# Editing a minibinder against a Knufia DUF302 protein

The target is a DUF302 domain-containing protein from Knufia.

Target sequence: MAVTTEPFTASRVIITSSISFDLIINRLRRQTNPQNEPVSEPFKPNQPYSEMSQAEYIQFINTKLGLSGFMYFNELEYGSWTSLLNVGEDMRMKRFIIGNPLVAITMLRHELRAALAVPVELLIRELEDGKGTEVVYLRPSDVMRVGKALEDEGLRQAAKELDEKLEALVKEITS

Starting binder sequence: RKLVLTKVDNLYVGELDGLKVRLWQLYDKSYPIDDPKQKEFVLVDENNKEIILKRNDKGTIVGKDENDEEIEVELR

This is the structural model for those sequences.
Amino acid sequence: MAVTTEPFTASRVIITSSISFDLIINRLRRQTNPQNEPVSEPFKPNQPYSEMSQAEYIQFINTKLGLSGFMYFNELEYGSWTSLLNVGEDMRMKRFIIGNPLVAITMLRHELRAALAVPVELLIRELEDGKGTEVVYLRPSDVMRVGKALEDEGLRQAAKELDEKLEALVKEITS
Amino acid sequence: RKLVLTKVDNLYVGELDGLKVRLWQLYDKSYPIDDPKQKEFVLVDENNKEIILKRNDKGTIVGKDENDEEIEVELR
């Protein structure tokens, strides 16, 4: 057994908006699920891919993307169980997992460990007293360009583009 | 005012004041958009202008437009 530790510093980006939690969530869903498909089950790359060519897969993914270039993968609901355990003042909180496999591959071809950073996650928190909504994320480049990967120029360029896309998405839903 | 929307895929669509509009459930994704359990909606136009709508106790979907006038939405 061998263990290597790669400590790093990352920026946690925090955006506060006066827009309601419900409307922020609605905007995010419109951006990541433009066909308004039910989300009762998480997206899984199982059966639809078994017989697809590369071209068919690319086309399939493109039908799932919103204008921001992201698609919905999954969400974790926190507020109900944290409130049951007396945490969070009955405010709602969700963590969304969103991304784009066609973008992720541009990073993974340089650094497979980037799979811990893509798809990306947004934490959405309802603020008390009707004060709006907080959106939080880790800057993707900071969590994937770690150790020797810092020297990879191809990864640097791909990660910068993802940072910009995510920032643009968050600005769009919070404006 | 009364607005009639027609289902296209998983959305209801129509036209309001010459602009295309689409109806979205506000946040509850546990049910299809046309399920009677859906209580809150957003009507979004081509300029991303948003109108919040709510299903009242009579089952009617209503809200107020930018001029504070009541708009009633019918799903067909």
């Amino acid at each position: 057994m061998a263990v290597t530790t790669e400590p790093f510093t990352a920026s946690r980006v925090i955006i506060t908006s006066s827009i309601s939690f419900d409307l922020i969530i609605n905007r995010l869903r419109r951006q990541t699920n433009p066909q308004n498909e039910p989300v009762s089950e998480p997206f899984k790359p199982n059966q639809p891919y078994s017989e697809m060519s590369q071209a068919e897969y690319i086309q399939f993914i493109n039908t799932k993307l919103g204008l921001s270039g992201f698609m919905y993968f999954n969400e974790l609901e926190y507020g109900s169980w944290t409130s049951l355990l007396n945490v969070g003042e009955d405010m709602r909180m969700k963590r969304f997992i969103i991304g784009n496999p066609l973008v992720a591959i541009t990073m993974l071809r340089h650094e497979l460990r980037a799979a811990l950073a893509v798809p990306v996650e947004l934490l959405i928190r309802e603020l008390e007293d009707g004060k709006g909504t907080e959106v939080v994320y880790l800057r993707p480049s900071d969590v994937m360009r770690v150790g020797k990967a810092l020297e990879d120029e191809g990864l640097r360029q791909a990660a910068k583009e993802l940072d910009e896309k995510l920032e643009a998405l968050v600005k769009e839903i919070t404006s | 005012r009364k607005l009639v929307l027609t289902k296209v895929d998983n959305l209801y669509v129509g036209e309001l004041d010459g602009l295309k509009v689409r109806l979205w459930q506000l946040y509850d994704k546990s049910y299809p958009i046309d399920d009677p359990k859906q209580k809150e909606f957003v009507l979004v136009d081509e300029n991303n202008k948003e109108i919040i709508l709510k299903r009242n106790d009579k089952g009617t979907i209503v809200g107020k437009d930018e001029n504070d006038e009541e708009i009633e939405v019918e799903l067909r």

Every structure and binding outcome described here is a computer prediction, not a measurement.

## Asparagine 10 to aspartate, leucine 26 to threonine

Does changing asparagine 10 to aspartate and leucine 26 to threonine reduce the binder's affinity for the target? Yes, predicted affinity falls sharply, and the starting design remains the baseline.

Both binder residues sit in loops. In the baseline, Asn10 hydrogen-bonds to the target's loop at Gln35 and Asn36. Leu26 rests against Asp22, Leu23 and Asn26 of a target helix, with a backbone hydrogen bond to Asn26. The candidate cannot be placed reliably, so its contacts are unknown. Aspartate lacks asparagine's side-chain hydrogen-bond donor and threonine offers less nonpolar surface than leucine, so either edit could be responsible.

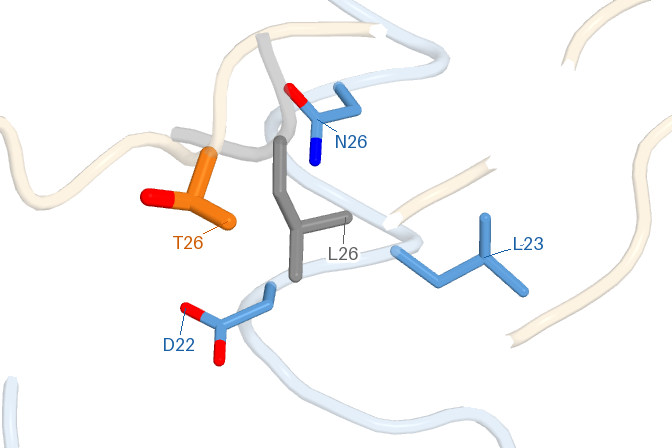
Leucine 26 to threonine near the target's Asp22, Leu23 and Asn26, with the old side chain gray, the new one orange and target residues blue. The close-ups each come from a single predicted structure, whose polar contacts are dashed; the description keeps to bonds found in a majority of the models.

## Leucine 26 to aspartate, lysine 29 to arginine

Does changing leucine 26 to aspartate and lysine 29 to arginine weaken or strengthen the binder's grip? It greatly weakens the modelled grip, and the baseline stands.

In the baseline, the binder's loop residue Lys29 lies against the target's Arg29 and Val39 and hydrogen-bonds to Asn36. No dependable pose emerges for the candidate. Arginine keeps a positive charge beside the target's Arg29, while aspartate puts a negative charge where Leu26 touched the target's Asp22 and Leu23. Repulsion and lost nonpolar contact are plausible, but the edits cannot be judged separately.

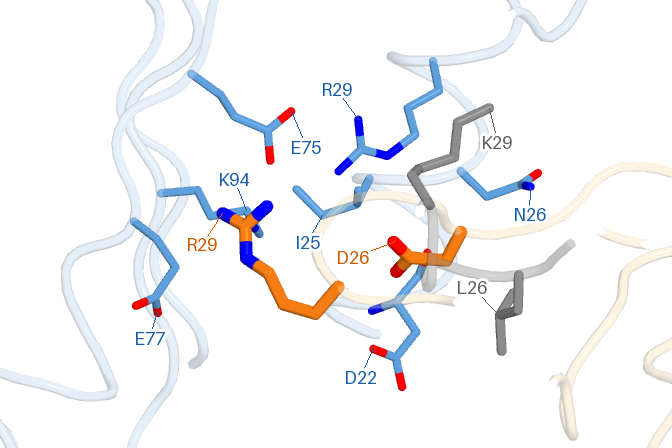
Leucine 26 to aspartate and lysine 29 to arginine, laid onto the baseline's pose near the target's Asp22, Asn26 and Arg29.

## Isoleucine 71 to valine

What is the binding consequence of changing isoleucine 71 to valine? A predicted improvement, which makes this candidate the baseline.

The edit removes one carbon from a side chain in the binder's seventh strand. Neither residue makes lasting contact with the target, so the contacts do not explain the gain.

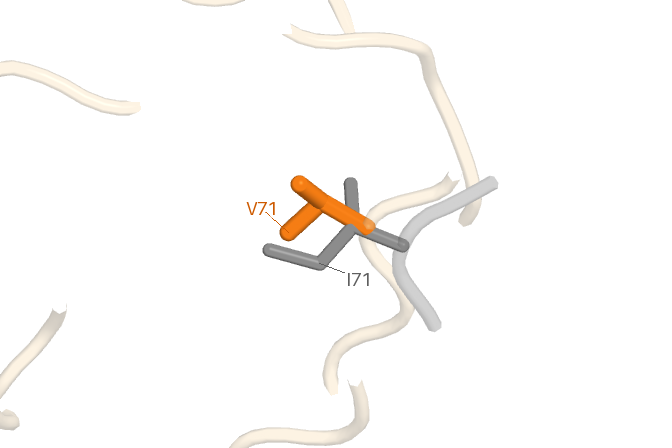
Isoleucine 71 to valine, with no target residue near enough to draw.

## Glutamine 25 to lysine

Is changing glutamine 25 to lysine an improvement over the baseline? No, it is a step backward in predicted binding, and Gln25 stays.

From the binder's third strand, Gln25 hydrogen-bonds to the target's Asn36 and, through its backbone, to Asn26. Lysine keeps only the backbone bond. The pose shifts: the binder's Asn10 lets go of Gln35 and Asn36, while its Arg22 bonds to the target backbone at Gln35 and Glu37. Glutamine's neutral amide can both donate and accept hydrogen bonds, which probably suits Asn36 better than lysine's charged tip.

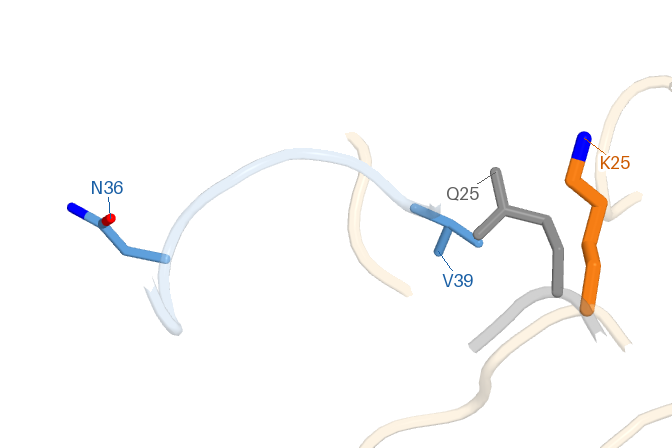
Glutamine 25 to lysine near the target's Asn36 and Val39.

## Tryptophan 24 to phenylalanine, glutamate 50 to aspartate

Does the candidate with tryptophan 24 to phenylalanine and glutamate 50 to aspartate outperform the baseline at binding? No, it is predicted to underperform and is set aside.

Trp24, in the binder's third strand, spans the target's Arg30, Pro34 and Asn36. The smaller phenylalanine touches Arg30 and Pro38 instead. In the fifth strand, aspartate preserves Glu50's salt bridges to the target's Arg27 and Arg30 but loses its contact with Leu23.

As the pose shifts, the binder's Ile52 meets Leu23, its Asn48 bonds to Arg30 and its Arg22 bonds to Gln35, but its Asn10 releases the target loop. Both new side chains may have too little reach, though neither is tested alone.

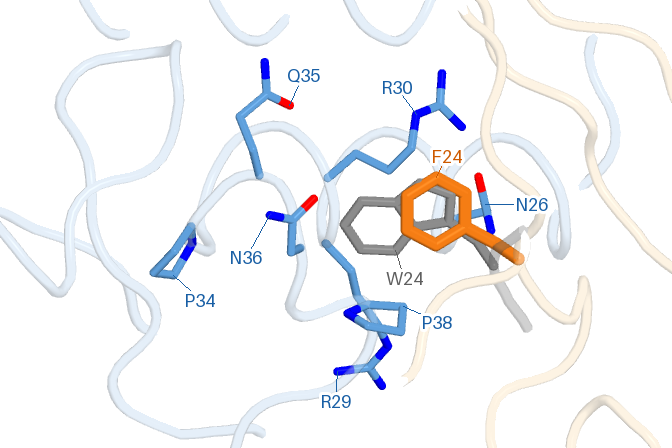
Tryptophan 24 to phenylalanine near the target's Arg30, Pro34, Asn36 and Pro38.

## Leucine 11 to serine

Is the candidate with leucine 11 to serine going to bind the target worse? Yes, it is expected to bind worse, so Leu11 is kept.

Leu11, in the binder's second strand, leans against the target's Asn36, whereas the small, polar serine has no stable target contact. The binder shifts, bringing its Ile52 against the target's Leu23 and costing its Asn10 the bonds to Gln35 and Asn36. Leucine's bulk likely helps hold this edge of the binder against the target loop.

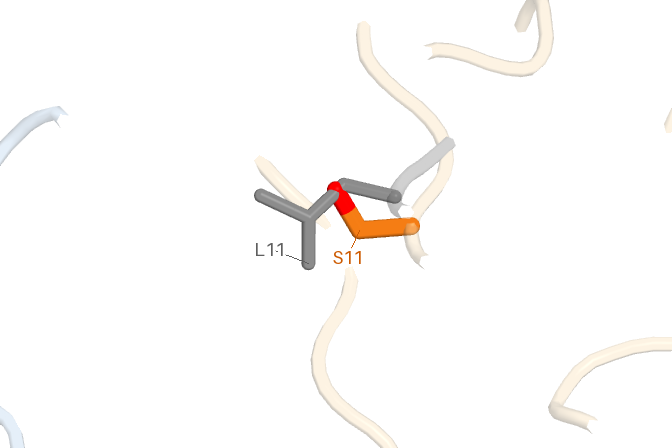
Leucine 11 to serine, with the old binder laid onto the new pose and no target residue near enough to draw.

## Lysine 29 to aspartate

Does changing lysine 29 to aspartate reduce the binder's affinity for the target? No, predicted affinity increases, and Asp29 joins Val71 in the baseline.

Aspartate gives up lysine's hydrogen bond to the target's Asn36, but still touches Arg29 and Val39 and now forms a salt bridge with that arginine. The binder's Tyr27 also gains a backbone hydrogen bond to the target's Arg29. Replacing a like charge with an opposite one probably lets this binder loop settle against the helix.

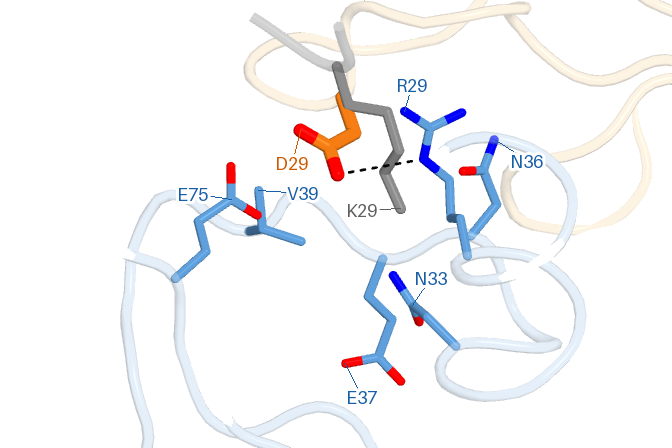
Lysine 29 to aspartate near the target's Arg29, Asn36 and Val39.

## Aspartate 29 to threonine, isoleucine 33 to valine

Does changing aspartate 29 to threonine and isoleucine 33 to valine weaken or strengthen the binder's grip? It strengthens the modelled grip, and both edits are carried forward.

Threonine still rests on the target's Arg29, without the salt bridge or the Val39 contact. The binder's loop residue 33 only grazes the target's Asn36 before and after. The binder's Leu26 also stops nestling against Asn26, though it keeps the backbone bond.

These contacts do not account for the gain, and neither edit can claim it alone. The salt bridge appears dispensable, which suggests that removing lysine's positive charge was much of the earlier benefit.

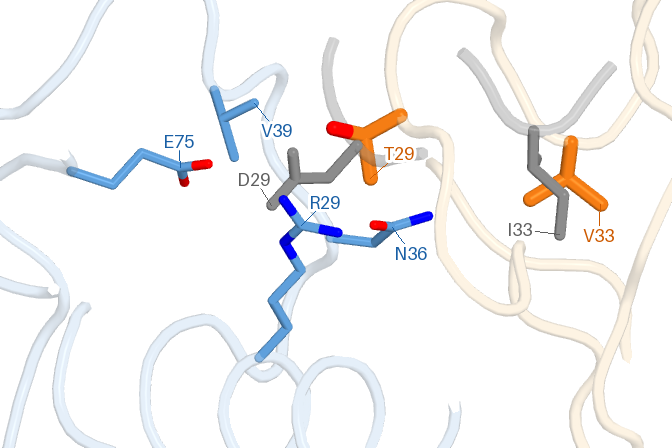
Aspartate 29 to threonine and isoleucine 33 to valine near the target's Arg29, Asn36 and Val39.

## Glutamine 25 to arginine, valine 42 to methionine

What is the binding consequence of changing glutamine 25 to arginine and valine 42 to methionine? A steep predicted decline, so neither edit is kept.

In the baseline, Gln25 bonds to the target's Asn26 and Asn36, while Val42, in the binder's fourth strand, just brushes Asn26 and Arg30. The candidate's placement is too uncertain to read contacts from. Arginine may share lysine's difficulty in replacing the amide at position 25, and the longer methionine could crowd the target helix.

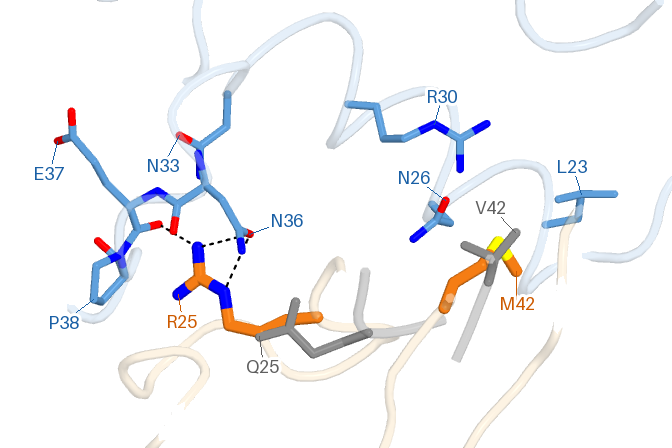
Glutamine 25 to arginine and valine 42 to methionine near the target's Asn26, Arg30 and Asn36.

## Tyrosine 31 to aspartate

Is changing tyrosine 31 to aspartate an improvement over the baseline? No, predicted binding takes a large step backward, and Tyr31 stays.

Neither residue at this binder loop position holds a contact with the target, yet the neighbors change. The binder's Tyr27, which in this baseline lies against the target's Phe21 and Ile25, loses both. The binder's Leu26 regains contact with Asn26 but loses its backbone bond to it. The binder's Asp28 forms a salt bridge with the target's Lys94 while approaching the like-charged Glu75. Tyr31 may therefore support the shape of the binding loop.

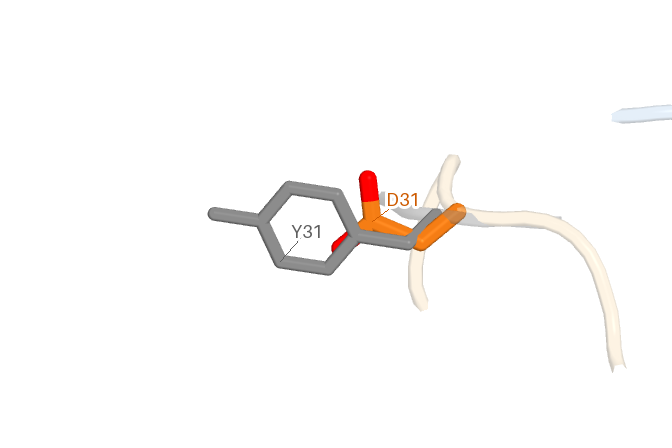
Tyrosine 31 to aspartate, with no target residue near enough to draw.

## Tryptophan 24 to phenylalanine, glutamine 25 to tyrosine

Does the candidate with tryptophan 24 to phenylalanine and glutamine 25 to tyrosine outperform the baseline at binding? No, it is predicted to underperform by a wide margin and is dropped.

Phenylalanine keeps the target's Arg30 but misses Pro34 and Asn36. Tyrosine retains the backbone bond to Asn26 and loses glutamine's bond to Asn36. The binder's Leu26 regains contact with Asn26, while its Thr29 leaves the target's Arg29. Both edits remove a link to Asn36, which may explain their combined cost.

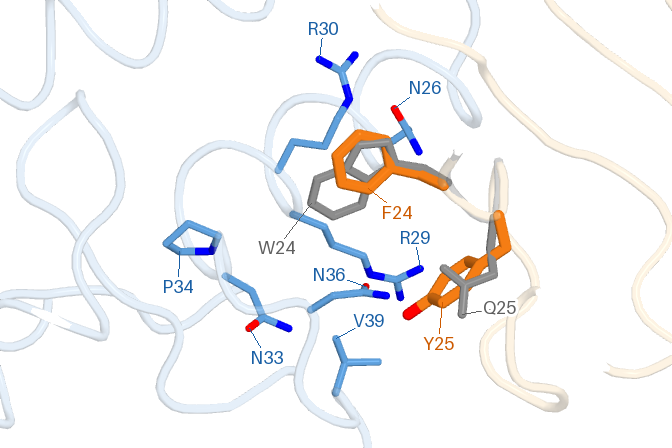
Tryptophan 24 to phenylalanine and glutamine 25 to tyrosine near the target's Asn26, Arg30, Pro34 and Asn36.

## Leucine 11 to isoleucine, glutamate 50 to lysine

Is the candidate with leucine 11 to isoleucine and glutamate 50 to lysine going to bind the target worse? Yes, it is expected to bind far worse, leaving the baseline unchanged.

The candidate has no trustworthy pose. In the baseline, Leu11 touches the target's Asn36, and Glu50 touches Leu23 and pairs with Arg27 and Arg30. Lysine would face those arginines with a like charge, making it the likelier cause, although isoleucine's different branching could contribute.

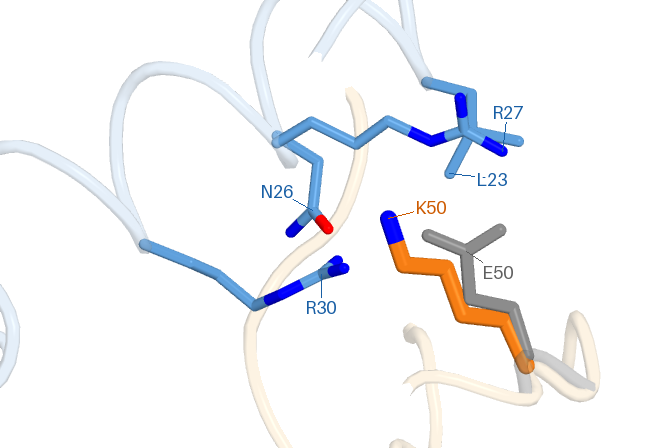
Glutamate 50 to lysine, laid onto the baseline's pose near the target's Leu23, Arg27 and Arg30.

## Threonine 6 to lysine

Does changing threonine 6 to lysine reduce the binder's affinity for the target? No, predicted affinity stays about level, and the baseline keeps Thr6.

This position in the binder's first strand has no sustained target contact with either side chain, so the added charge presumably has little to attract or repel there.

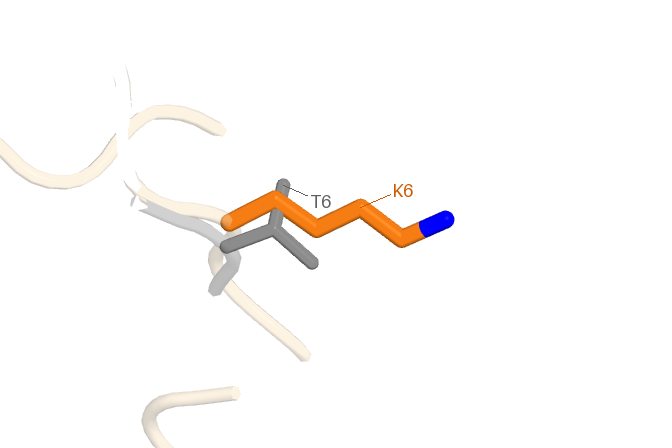
Threonine 6 to lysine, with no target residue near enough to draw.

## Glutamine 25 to lysine, alongside Thr29 and Val33

Does changing glutamine 25 to lysine weaken or strengthen the grip of the current baseline? It weakens the modelled grip severely, and Gln25 is again retained.

As before, lysine keeps the backbone bond to the target's Asn26 and loses the bond to Asn36, and the pose shifts so that the binder's Asn10 detaches. The binder's Arg22 bonds to the Gln35 backbone, and its Asp28 forms a salt bridge with the target's Arg29. These new links apparently cannot replace the network around Asn36.

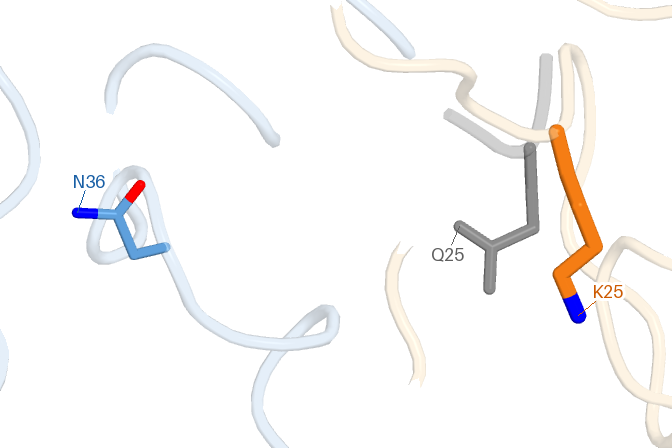
Glutamine 25 to lysine beside the target's Asn36.

## Tyrosine 27 to aspartate

What is the binding consequence of changing tyrosine 27 to aspartate? A predicted decline, so the edit is not adopted.

The binder's loop residue Tyr27 covers the target's Phe21, Asp22, Ile25 and Lys94, and its backbone bonds to Arg29. Aspartate only skims Asp22. The binder's Asp28 moves in against Phe21 and makes a backbone bond to Asp22, but its Leu26 trades the backbone bond to Asn26 for simple contact, and its Thr29 leaves the target's Arg29. A short, charged side chain is probably a poor substitute for a ring on this partly nonpolar patch.

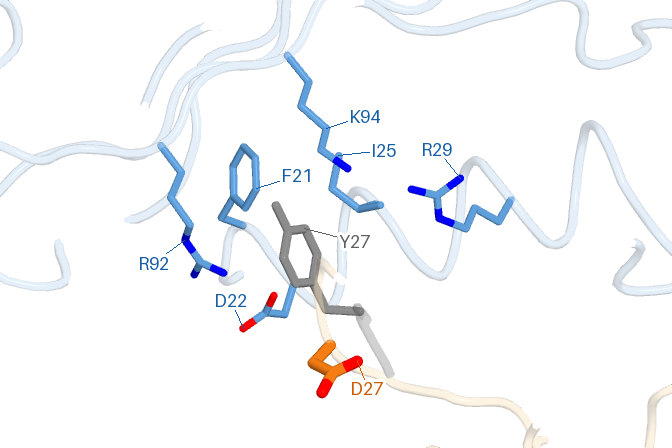
Tyrosine 27 to aspartate near the target's Phe21, Asp22, Ile25, Arg29 and Lys94.

## Leucine 26 to tyrosine, threonine 29 to tyrosine

Is changing leucine 26 to tyrosine and threonine 29 to tyrosine an improvement over the baseline? No, it is a major step backward in predicted binding, and the baseline holds.

In the baseline, Leu26 fits against the target's Asp22 and Leu23 with its backbone bonded to Asn26, and Thr29 rests on the target's Arg29. The candidate finds no convincing pose. Two large rings may overcrowd this loop, though one alone could be responsible.

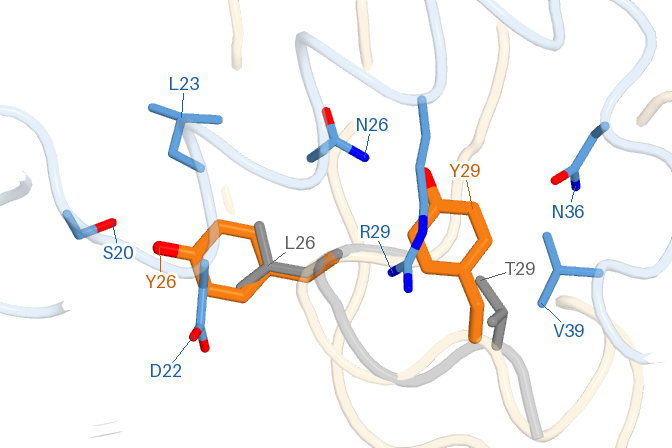
Leucine 26 to tyrosine and threonine 29 to tyrosine, laid onto the baseline's pose near the target's Asp22, Leu23, Asn26 and Arg29.

## The resulting design and what the target favors

The best design carries lysine 29 to threonine, isoleucine 33 to valine and isoleucine 71 to valine. It is predicted to bind far better than the start, with a confidently modelled interface.

Final binder sequence: RKLVLTKVDNLYVGELDGLKVRLWQLYDTSYPVDDPKQKEFVLVDENNKEIILKRNDKGTIVGKDENDEEVEVELR

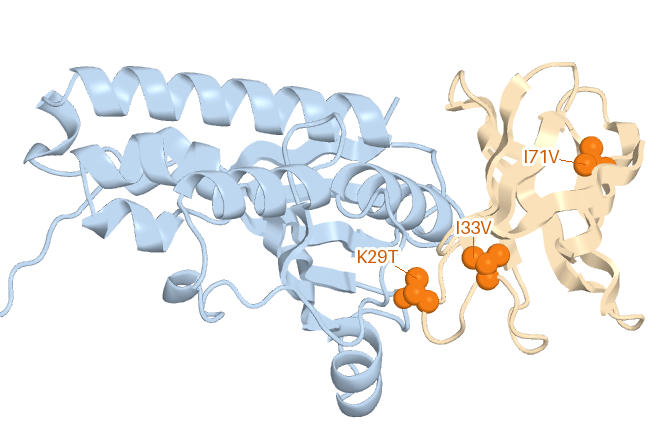
The whole final complex, with the target pale blue, the binder pale orange and side chains that differ from the start as orange spheres.

The predictions favor a binder that holds both the target helix around Asn26 and the loop around Asn36. At the target loop, they favor amides at binder positions 10 and 25, leucine at 11 and tryptophan's broad ring at 24. Along the helix, they favor a medium-sized nonpolar side chain at 26, an aromatic ring at 27, a small neutral or acidic residue at 29, and an acid at 50 facing the target's Arg27 and Arg30. The binder's Val44 adds contact with Arg30. Support for positions 10, 24, 26 and 50 is less direct, since they change only in paired edits.

The predictions argue against positive charge facing the target's arginines, against replacing Gln25, and against small polar residues at binder positions 11 and 27. They also favor keeping Tyr31, which seems to matter without steadily touching the target.